Design review of a minibinder against the TipAS antibiotic-recognition domain

This site poses a problem of mixed chemistry. Its helices present aromatic and aliphatic side chains interspersed with charged ones, so a binder has to cover greasy surface without leaving polar groups stranded. The target is a bacterial TipAS antibiotic-recognition domain-containing protein, and the binder has 77 residues in three helices.

Target sequence: MAATLKRAQQLLPAPARCSISTVATNQWAHVDKAQAHQDFQRLYGDLAPLIDHSEPSSPAVQQLIAQHYAIAARFYPASRQAYVGTALFYAENADMKAFHNAYHPRLVEFLGEAMFVYAHSKL

Starting binder: STEEEWRLIFEDIKSVEEVEEIVEEFYEVADAMYAEYKVMNPGPTPESIKRFPKDVKRLISEMMDALDEAKEALERQ

A model of the two together, with the target as the first chain:
Amino acid sequence: MAATLKRAQQLLPAPARCSISTVATNQWAHVDKAQAHQDFQRLYGDLAPLIDHSEPSSPAVQQLIAQHYAIAARFYPASRQAYVGTALFYAENADMKAFHNAYHPRLVEFLGEAMFVYAHSKL
Amino acid sequence: STEEEWRLIFEDIKSVEEVEEIVEEFYEVADAMYAEYKVMNPGPTPESIKRFPKDVKRLISEMMDALDEAKEALERQ
């Protein structure tokens, strides 16, 4: 356990993280990024109108989250924990939060809750 | 809080081996998260470039604390 945790902490060494950027770019070149961008935009446009009067667990929302997972899985087919980590990152990183909340002021929080529900029920 | 949310997702972990597998996966998840970030934020600023690794490191540190607590609970049972 301690050795595994220390290896994970080494994943993010000092501020000069050129290697992460380089590896991510090379390993993800197979993803059609323009298409992924458009698919996320469509999905968030479909999700935003539901937020004020639907539960994150509702069938309509969960069907959209299944589509969100399919888009994200083009990059990495995330486990339950990894998908939750993605949801948490969206909410904590100011750039990701601003991007999501441009669609609706509560989108990143609502999406994260819906992703939690999806992760526990399907992953 | 983020740490409390991690604890909720880890409540059903049944073995130390699962803890190790989760940690190994997050090595690859960080790379995927960066690729997603760039898809959603195609024009990063100097500040956002600094923010990304700092925020990912903080998230993973909180995950590690929650996993360590889960491992200690398993070992006491």

Every structure and outcome here comes from computation, with no assay behind it. Each trial changes the reference, the best design so far, and is compared with it.

Trial 1. E20L+F26N changes binder Glu20, which grazes target Thr4, and binder Phe26, which rests on target Gly85. For binding, the pair is predicted to be very harmful. The complex can no longer be modelled with confidence, so the new contacts are unknown. Losing a ring that covers the target's helix backbone is a plausible cause, but the two changes cannot be separated.

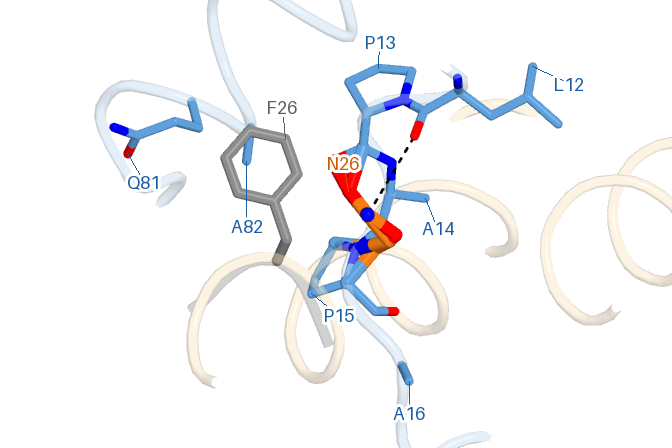
F26N near target Gln81, Ala82 and Leu12 to Ala16, with the old side chain gray, the new one orange and target residues blue. The close-ups each come from a single predicted structure, whose polar contacts are dashed; only those that persist from model to model count as bonds in the text.

Trial 2. R58K replaces binder Arg58, which forms a salt bridge with target Glu92. The variant's engagement with the target likely remains steady. The pose shifts but lysine keeps the bridge, suggesting that either positive side chain serves. The reference stays.

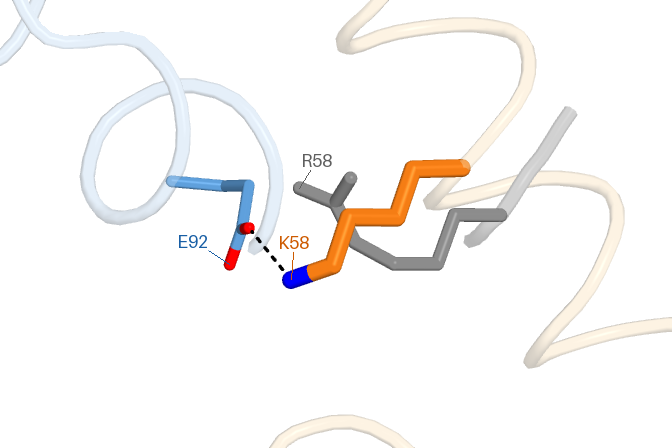
R58K with target Glu92.

Trial 3. M64L is made at binder Met64, in faint contact with target Leu5, Ala8 and Gln9. The predicted outcome is a decline. The leucine settles against target Leu12, while binder Phe26 loses target Gly85 and binder Leu59 loses target Leu88. The branched side chain may gain its local contact by unseating others.

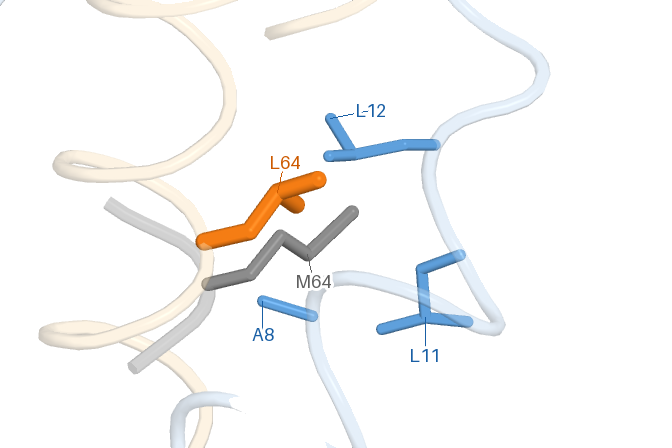
M64L with target Ala8, Leu11 and Leu12, the old binder laid onto the new pose.

Trial 4. I60Y replaces binder Ile60, which lies against target Leu12. Once it is in the sequence, predicted affinity is lower. Tyrosine reaches the same leucine, but binder Leu59 again loses target Leu88. The larger ring adds no partner and may nudge the binder's third helix out of place.

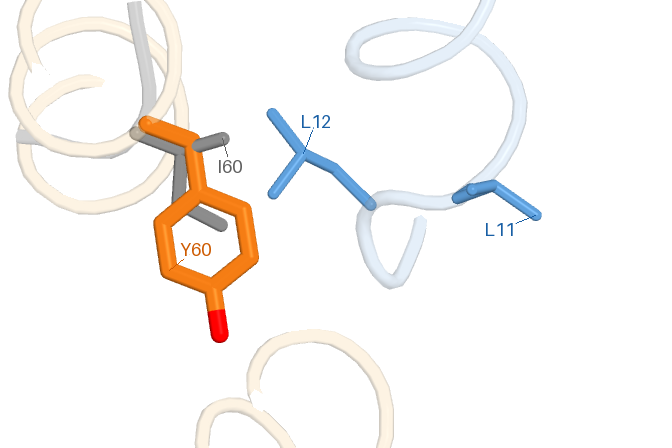
I60Y with target Leu11 and Leu12.

Trial 5. Y27I changes binder Tyr27, which has no lasting contact with the target. For binding, it is predicted to be beneficial, and the variant becomes the reference. Isoleucine has no consistent partner either, although binder Ile9 now reaches target Phe116. The contacts do not explain the gain well; a smaller side chain may let the binder settle better.

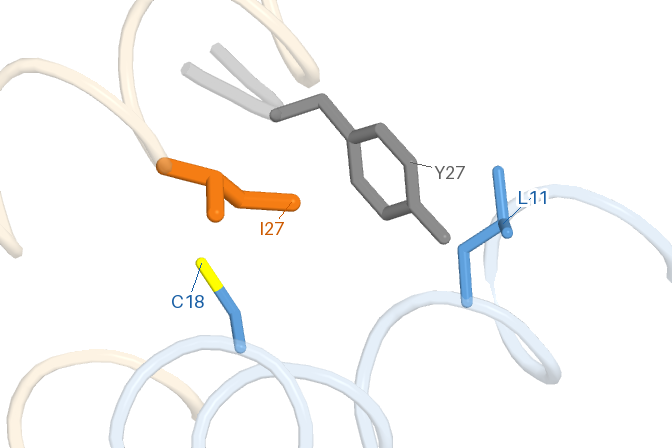
Y27I with target Leu11 and Cys18.

Trial 6. I9H+V56Y alters binder Ile9, nestled among target Arg80, Gln81, Val84, Phe116 and His120, and binder Val56, which touches target Phe89. Engagement likely fades sharply. Histidine hydrogen-bonds to target His120 but gives up Arg80 and Gln81, while tyrosine loses Phe89. The binder's third helix also sheds its salt bridge to target Asp95. One new hydrogen bond apparently cannot repay these losses, though either change could be responsible.

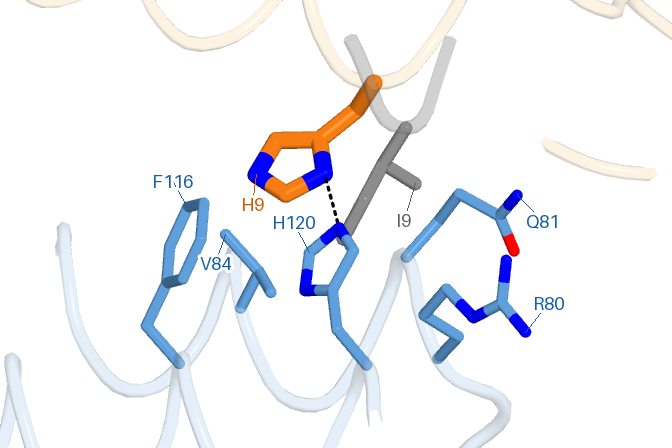
I9H with target Arg80, Gln81, Val84, Phe116 and His120.

Trial 7. V29W+E36Q is made at binder Val29, which touches target Tyr76, and binder Glu36, which hydrogen-bonds to target His37 and lies against target Phe40. The predicted outcome is an improvement, and both changes carry forward. Tryptophan spreads over target Ala82, Gly85 and Phe89, with hydrogen bonds to Thr86 and the Ala82 backbone. Glutamine meets target Phe75 and hydrogen-bonds to target Tyr90. The indole plausibly fills room left by small target residues, and a neutral amide should cost less than a carboxylate to bury among rings. Neither change is tested alone.

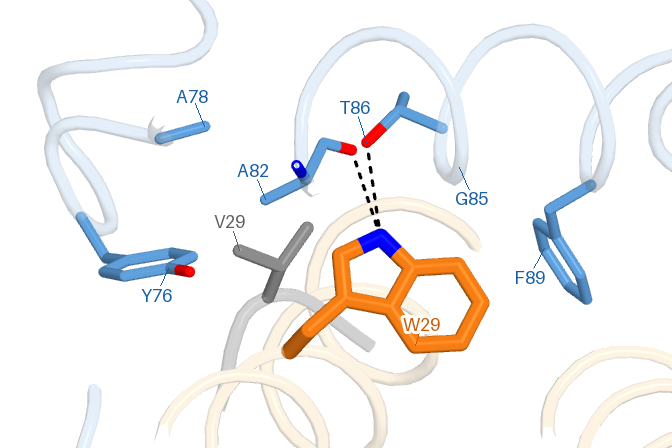
V29W with target Tyr76, Ala82, Gly85, Thr86 and Phe89.

Trial 8. Y34I replaces binder Tyr34, which has no regular partner on the target. With it, affinity is expected to be lower. Isoleucine finds no partner either, and the binder's first helix loses contacts with target Phe116 and Arg80, including a salt bridge. The effect seems indirect, perhaps because a beta-branched residue supports the binder's fold less well here.

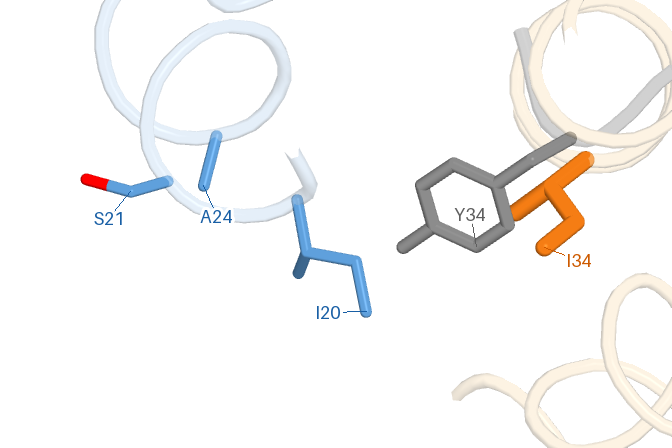
Y34I with target Ile20, Ser21 and Ala24.

Trial 9. D31I changes binder Asp31, which lies against target Trp28 and hydrogen-bonds to it. For binding, it is predicted to be very harmful. Isoleucine touches target Ala24 instead, and binder contacts with target Pro13, Phe40 and Phe116 disappear. This spot beside the target's loop probably needs a polar or acidic side chain.

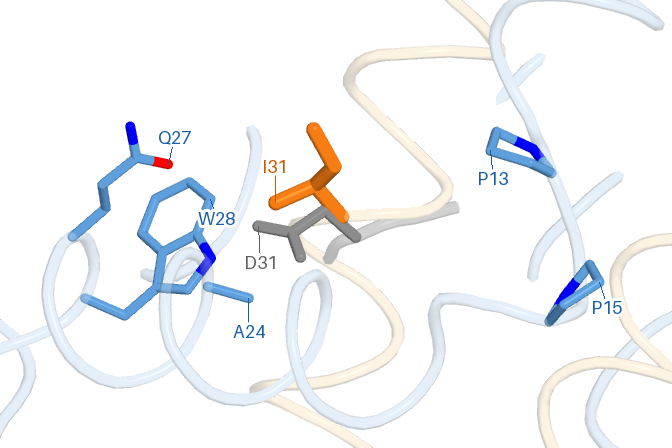
D31I with target Ala24, Gln27 and Trp28.

Trial 10. Y37F removes the hydroxyl of binder Tyr37, which hydrogen-bonds to target Asp95 while its ring lies along Asp95 and Met96. Engagement likely holds steady. Phenylalanine keeps both ring contacts, and binder Arg51 regains its salt bridge to target Asp95, possibly offsetting the lost hydrogen bond. The reference keeps tyrosine.

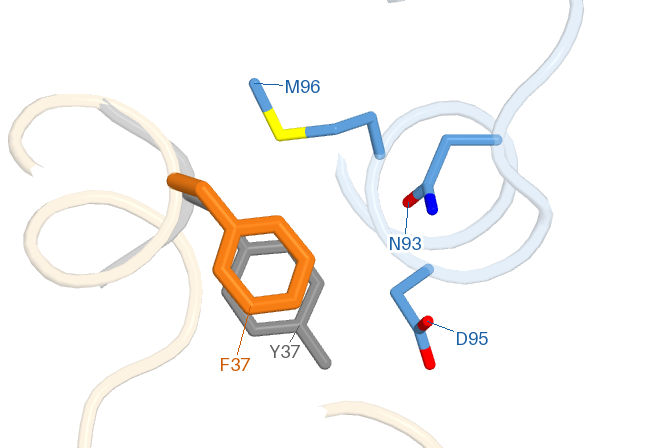
Y37F with target Asn93, Asp95 and Met96.

Trial 11. V23N+L59R is made at binder Val23, which skims target Thr4 and Ala8, and binder Leu59, which touches target Leu88, Phe89 and Glu92. The predicted outcome is a steep decline. Asparagine makes no stable contact. Arginine keeps target Leu88 and forms a salt bridge with Glu92 but leaves Phe89, and the binder's first helix loses target Phe116 and Arg80. Trading two hydrophobic residues for polar ones probably costs more than the bridge returns, though the share of each is unknown.

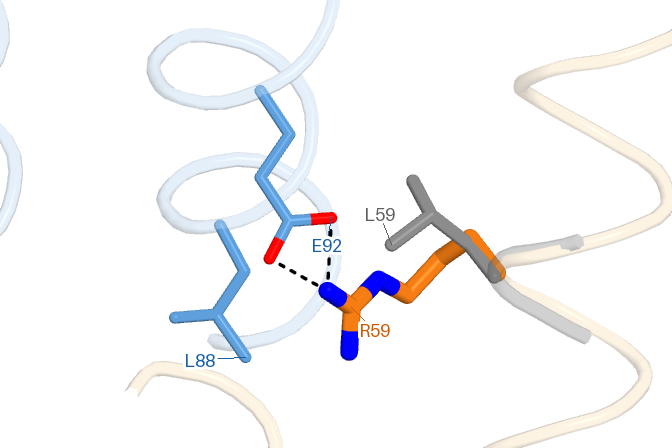
L59R with target Leu88 and Glu92, the old binder laid onto the new pose.

Trial 12. M33L replaces binder Met33, which lies across target Thr86 and Phe89. Once it is in place, predicted affinity is lower. Leucine retains only Phe89, and neighbouring binder Trp29 loses that ring. Methionine's longer, unbranched chain seems to fit better beside the tryptophan.

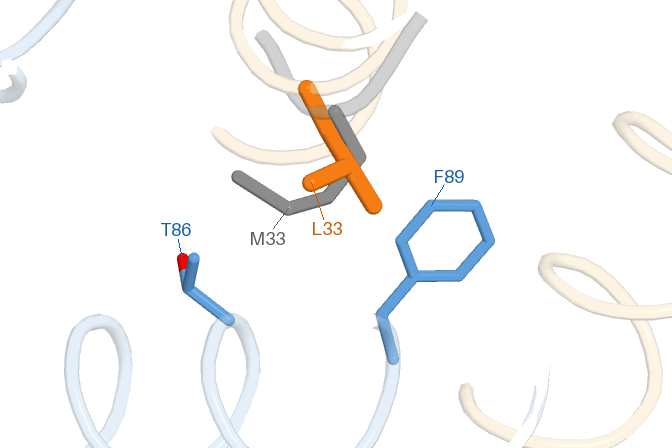
M33L with target Thr86 and Phe89.

Trial 13. F26W enlarges binder Phe26, now against target Gln81 and Ala82. For binding, it is predicted to be very harmful. Tryptophan keeps both contacts and adds target Gly85, but the binder's first helix loses target Phe116 and Arg80. The extra bulk may lever that helix away.

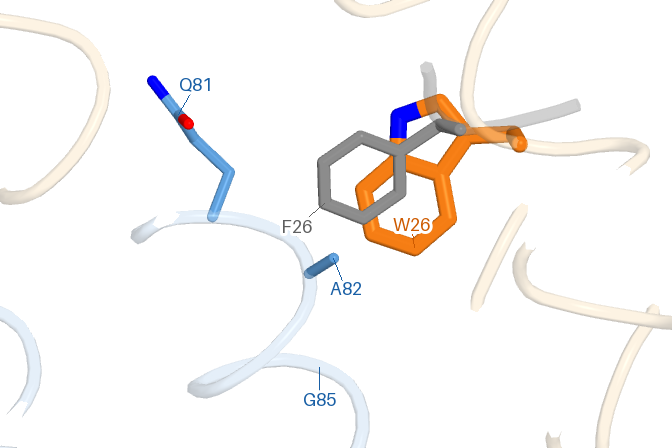
F26W with target Gln81, Ala82 and Gly85.

Trial 14. P53E changes binder Pro53, which just brushes target Ala16. Engagement likely intensifies, and this variant becomes the reference. Glutamate only grazes target Ile20, while binder Glu5 gains target Leu88 and binder Glu25 hydrogen-bonds to target Tyr76 and Gln81. Other contacts are lost, including the salt bridge to target Arg80. Direct contact does not explain the gain; removing proline may relax the start of the binder's third helix.

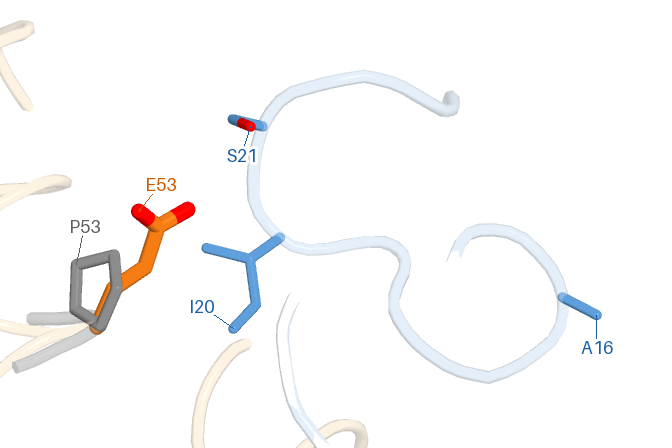
P53E with target Ala16, Ile20 and Ser21.

Trial 15. V56M+M64F is made at binder Val56, against target Phe89, and binder Met64, now against target Thr4 and Ala8. The predicted outcome is essentially no change, so the reference stands. The new methionine keeps target Phe89, and the phenylalanine meets target Ala8, Gln9 and Leu12. Binder contacts with target His120 and Gly85 lapse, so gains and losses may cancel.

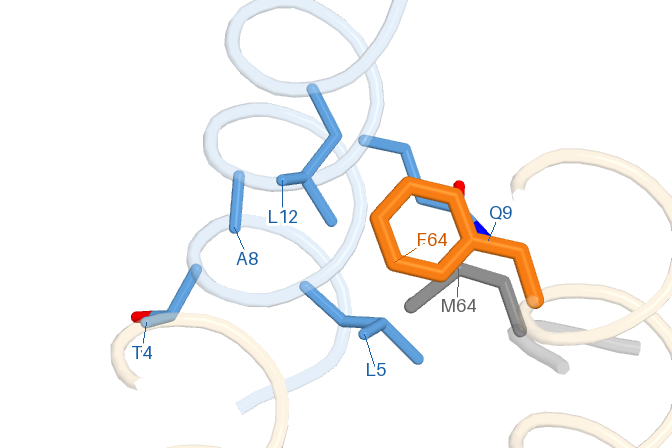
M64F with target Thr4, Leu5, Ala8, Gln9 and Leu12.

Trial 16. M40N+L59F replaces binder Met40, enclosed by target Phe40, Tyr44, Tyr90, Met96, Phe99 and His100, and binder Leu59, now against target Gly85 and Leu88. With both changes, affinity is expected to be lower. The new phenylalanine adds target Phe89 and Glu92, but asparagine retains only target Phe40 and Phe99. A short amide in this aromatic pocket is the likelier culprit, although no variant isolates it.

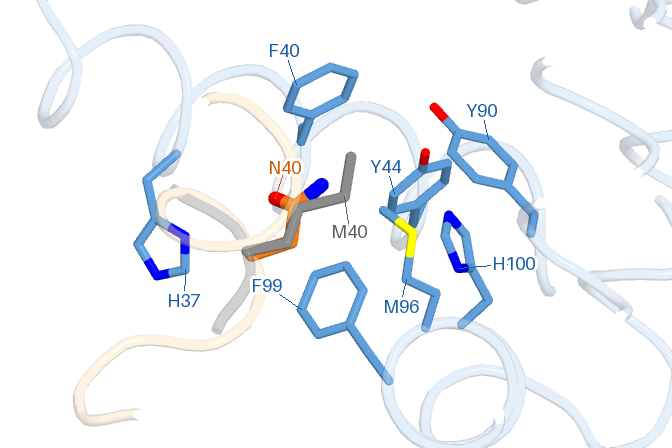
M40N with target Phe40, Tyr44, Tyr90, Met96, Phe99 and His100.

Trial 17. Y37F is tried on the newer reference, where binder Tyr37 still hydrogen-bonds to target Asp95 and touches target Met96. For binding, it is predicted to be inconsequential and is not kept. The ring holds both contacts, though binder Gln36 loses target Phe75. Together with trial 10, this suggests the hydroxyl is dispensable.

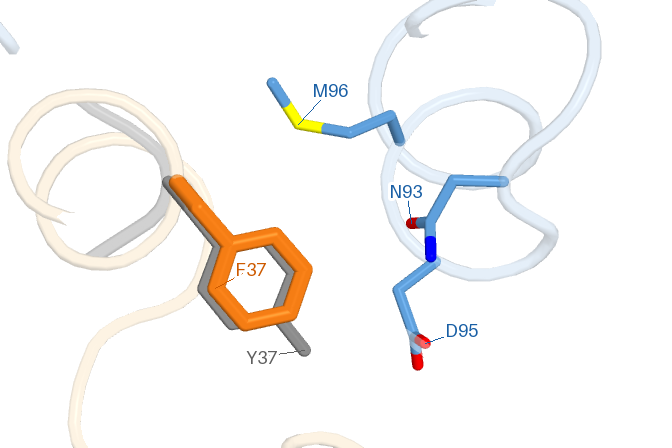
Y37F with target Asn93, Asp95 and Met96.

Trial 18. V56M+K57D alters binder Val56, against target Phe89, and binder Lys57, marginally in touch with target Leu12. Engagement likely stays level, and the reference is retained. Methionine again keeps target Phe89, although binder Trp29 and Asp55 lose it, and the new aspartate has no fixed partner. The charge reversal is probably tolerated because it lies at the edge of the interface.

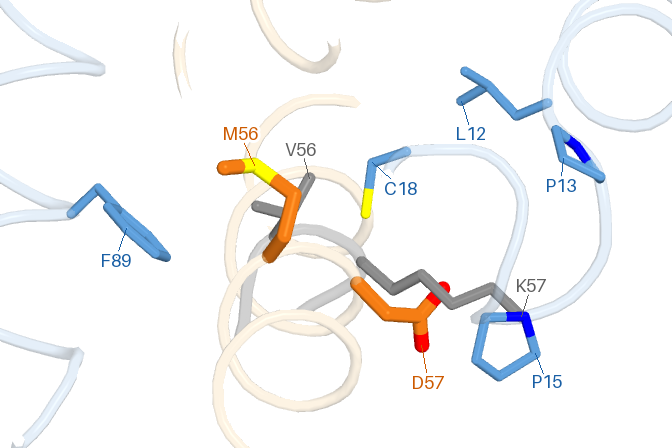
V56M+K57D with target Leu12, Pro13, Pro15, Cys18 and Phe89.

Trial 19. D31E lengthens binder Asp31, which now hydrogen-bonds to target Ser19. The predicted outcome is no real change, and aspartate stays. Glutamate drops that bond and only skims target Gln27 and Trp28. Set beside D31I, this suggests that polarity or charge matters more than any particular hydrogen bond.

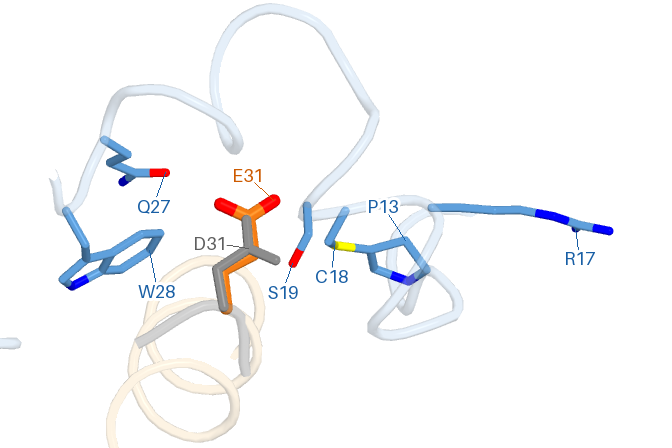
D31E with target Ser19, Gln27 and Trp28.

The best design is the reference from trial 14, carrying Y27I+V29W+E36Q+P53E. It is predicted to bind far better than the start, and its interface is modelled with confidence.

Final binder: STEEEWRLIFEDIKSVEEVEEIVEEFIEWADAMYAQYKVMNPGPTPESIKRFEKDVKRLISEMMDALDEAKEALERQ

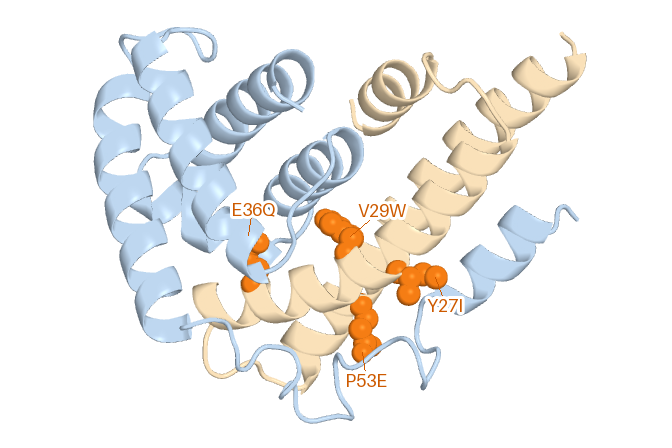
The final complex, with the target pale blue, the binder pale orange and side chains that differ from the start as orange spheres.

The predictions favor a binder whose second helix supplies a row of well-fitted hydrophobic side chains. These are phenylalanine at 26 against target Gln81 and Ala82, tryptophan at 29 over target Gly85 and Phe89, and methionine at both 33, across target Thr86 and Phe89, and 40, in the target's aromatic pocket. Binder position 37 takes either tyrosine or phenylalanine. On the flanking helices, binder Ile9 covers target Val84, Leu59 covers target Leu88, and valine or methionine at 56 meets target Phe89. The evidence for binder positions 9, 29, 36, 40, 56 and 59 comes only from paired changes.

Among polar groups, the predictions favor glutamine at binder position 36 near target Tyr90, an acid at 31, and either arginine or lysine at 58 opposite target Glu92. They also prefer isoleucine to tyrosine at binder position 27 and glutamate to proline at 53, and they keep tyrosine at 34, all perhaps for indirect reasons. They disfavor extra bulk at binder positions 26 and 60, leucine for methionine at 33 or 64, isoleucine at 31, and polar replacements for hydrophobic contact residues, even when these bring a new hydrogen bond or salt bridge.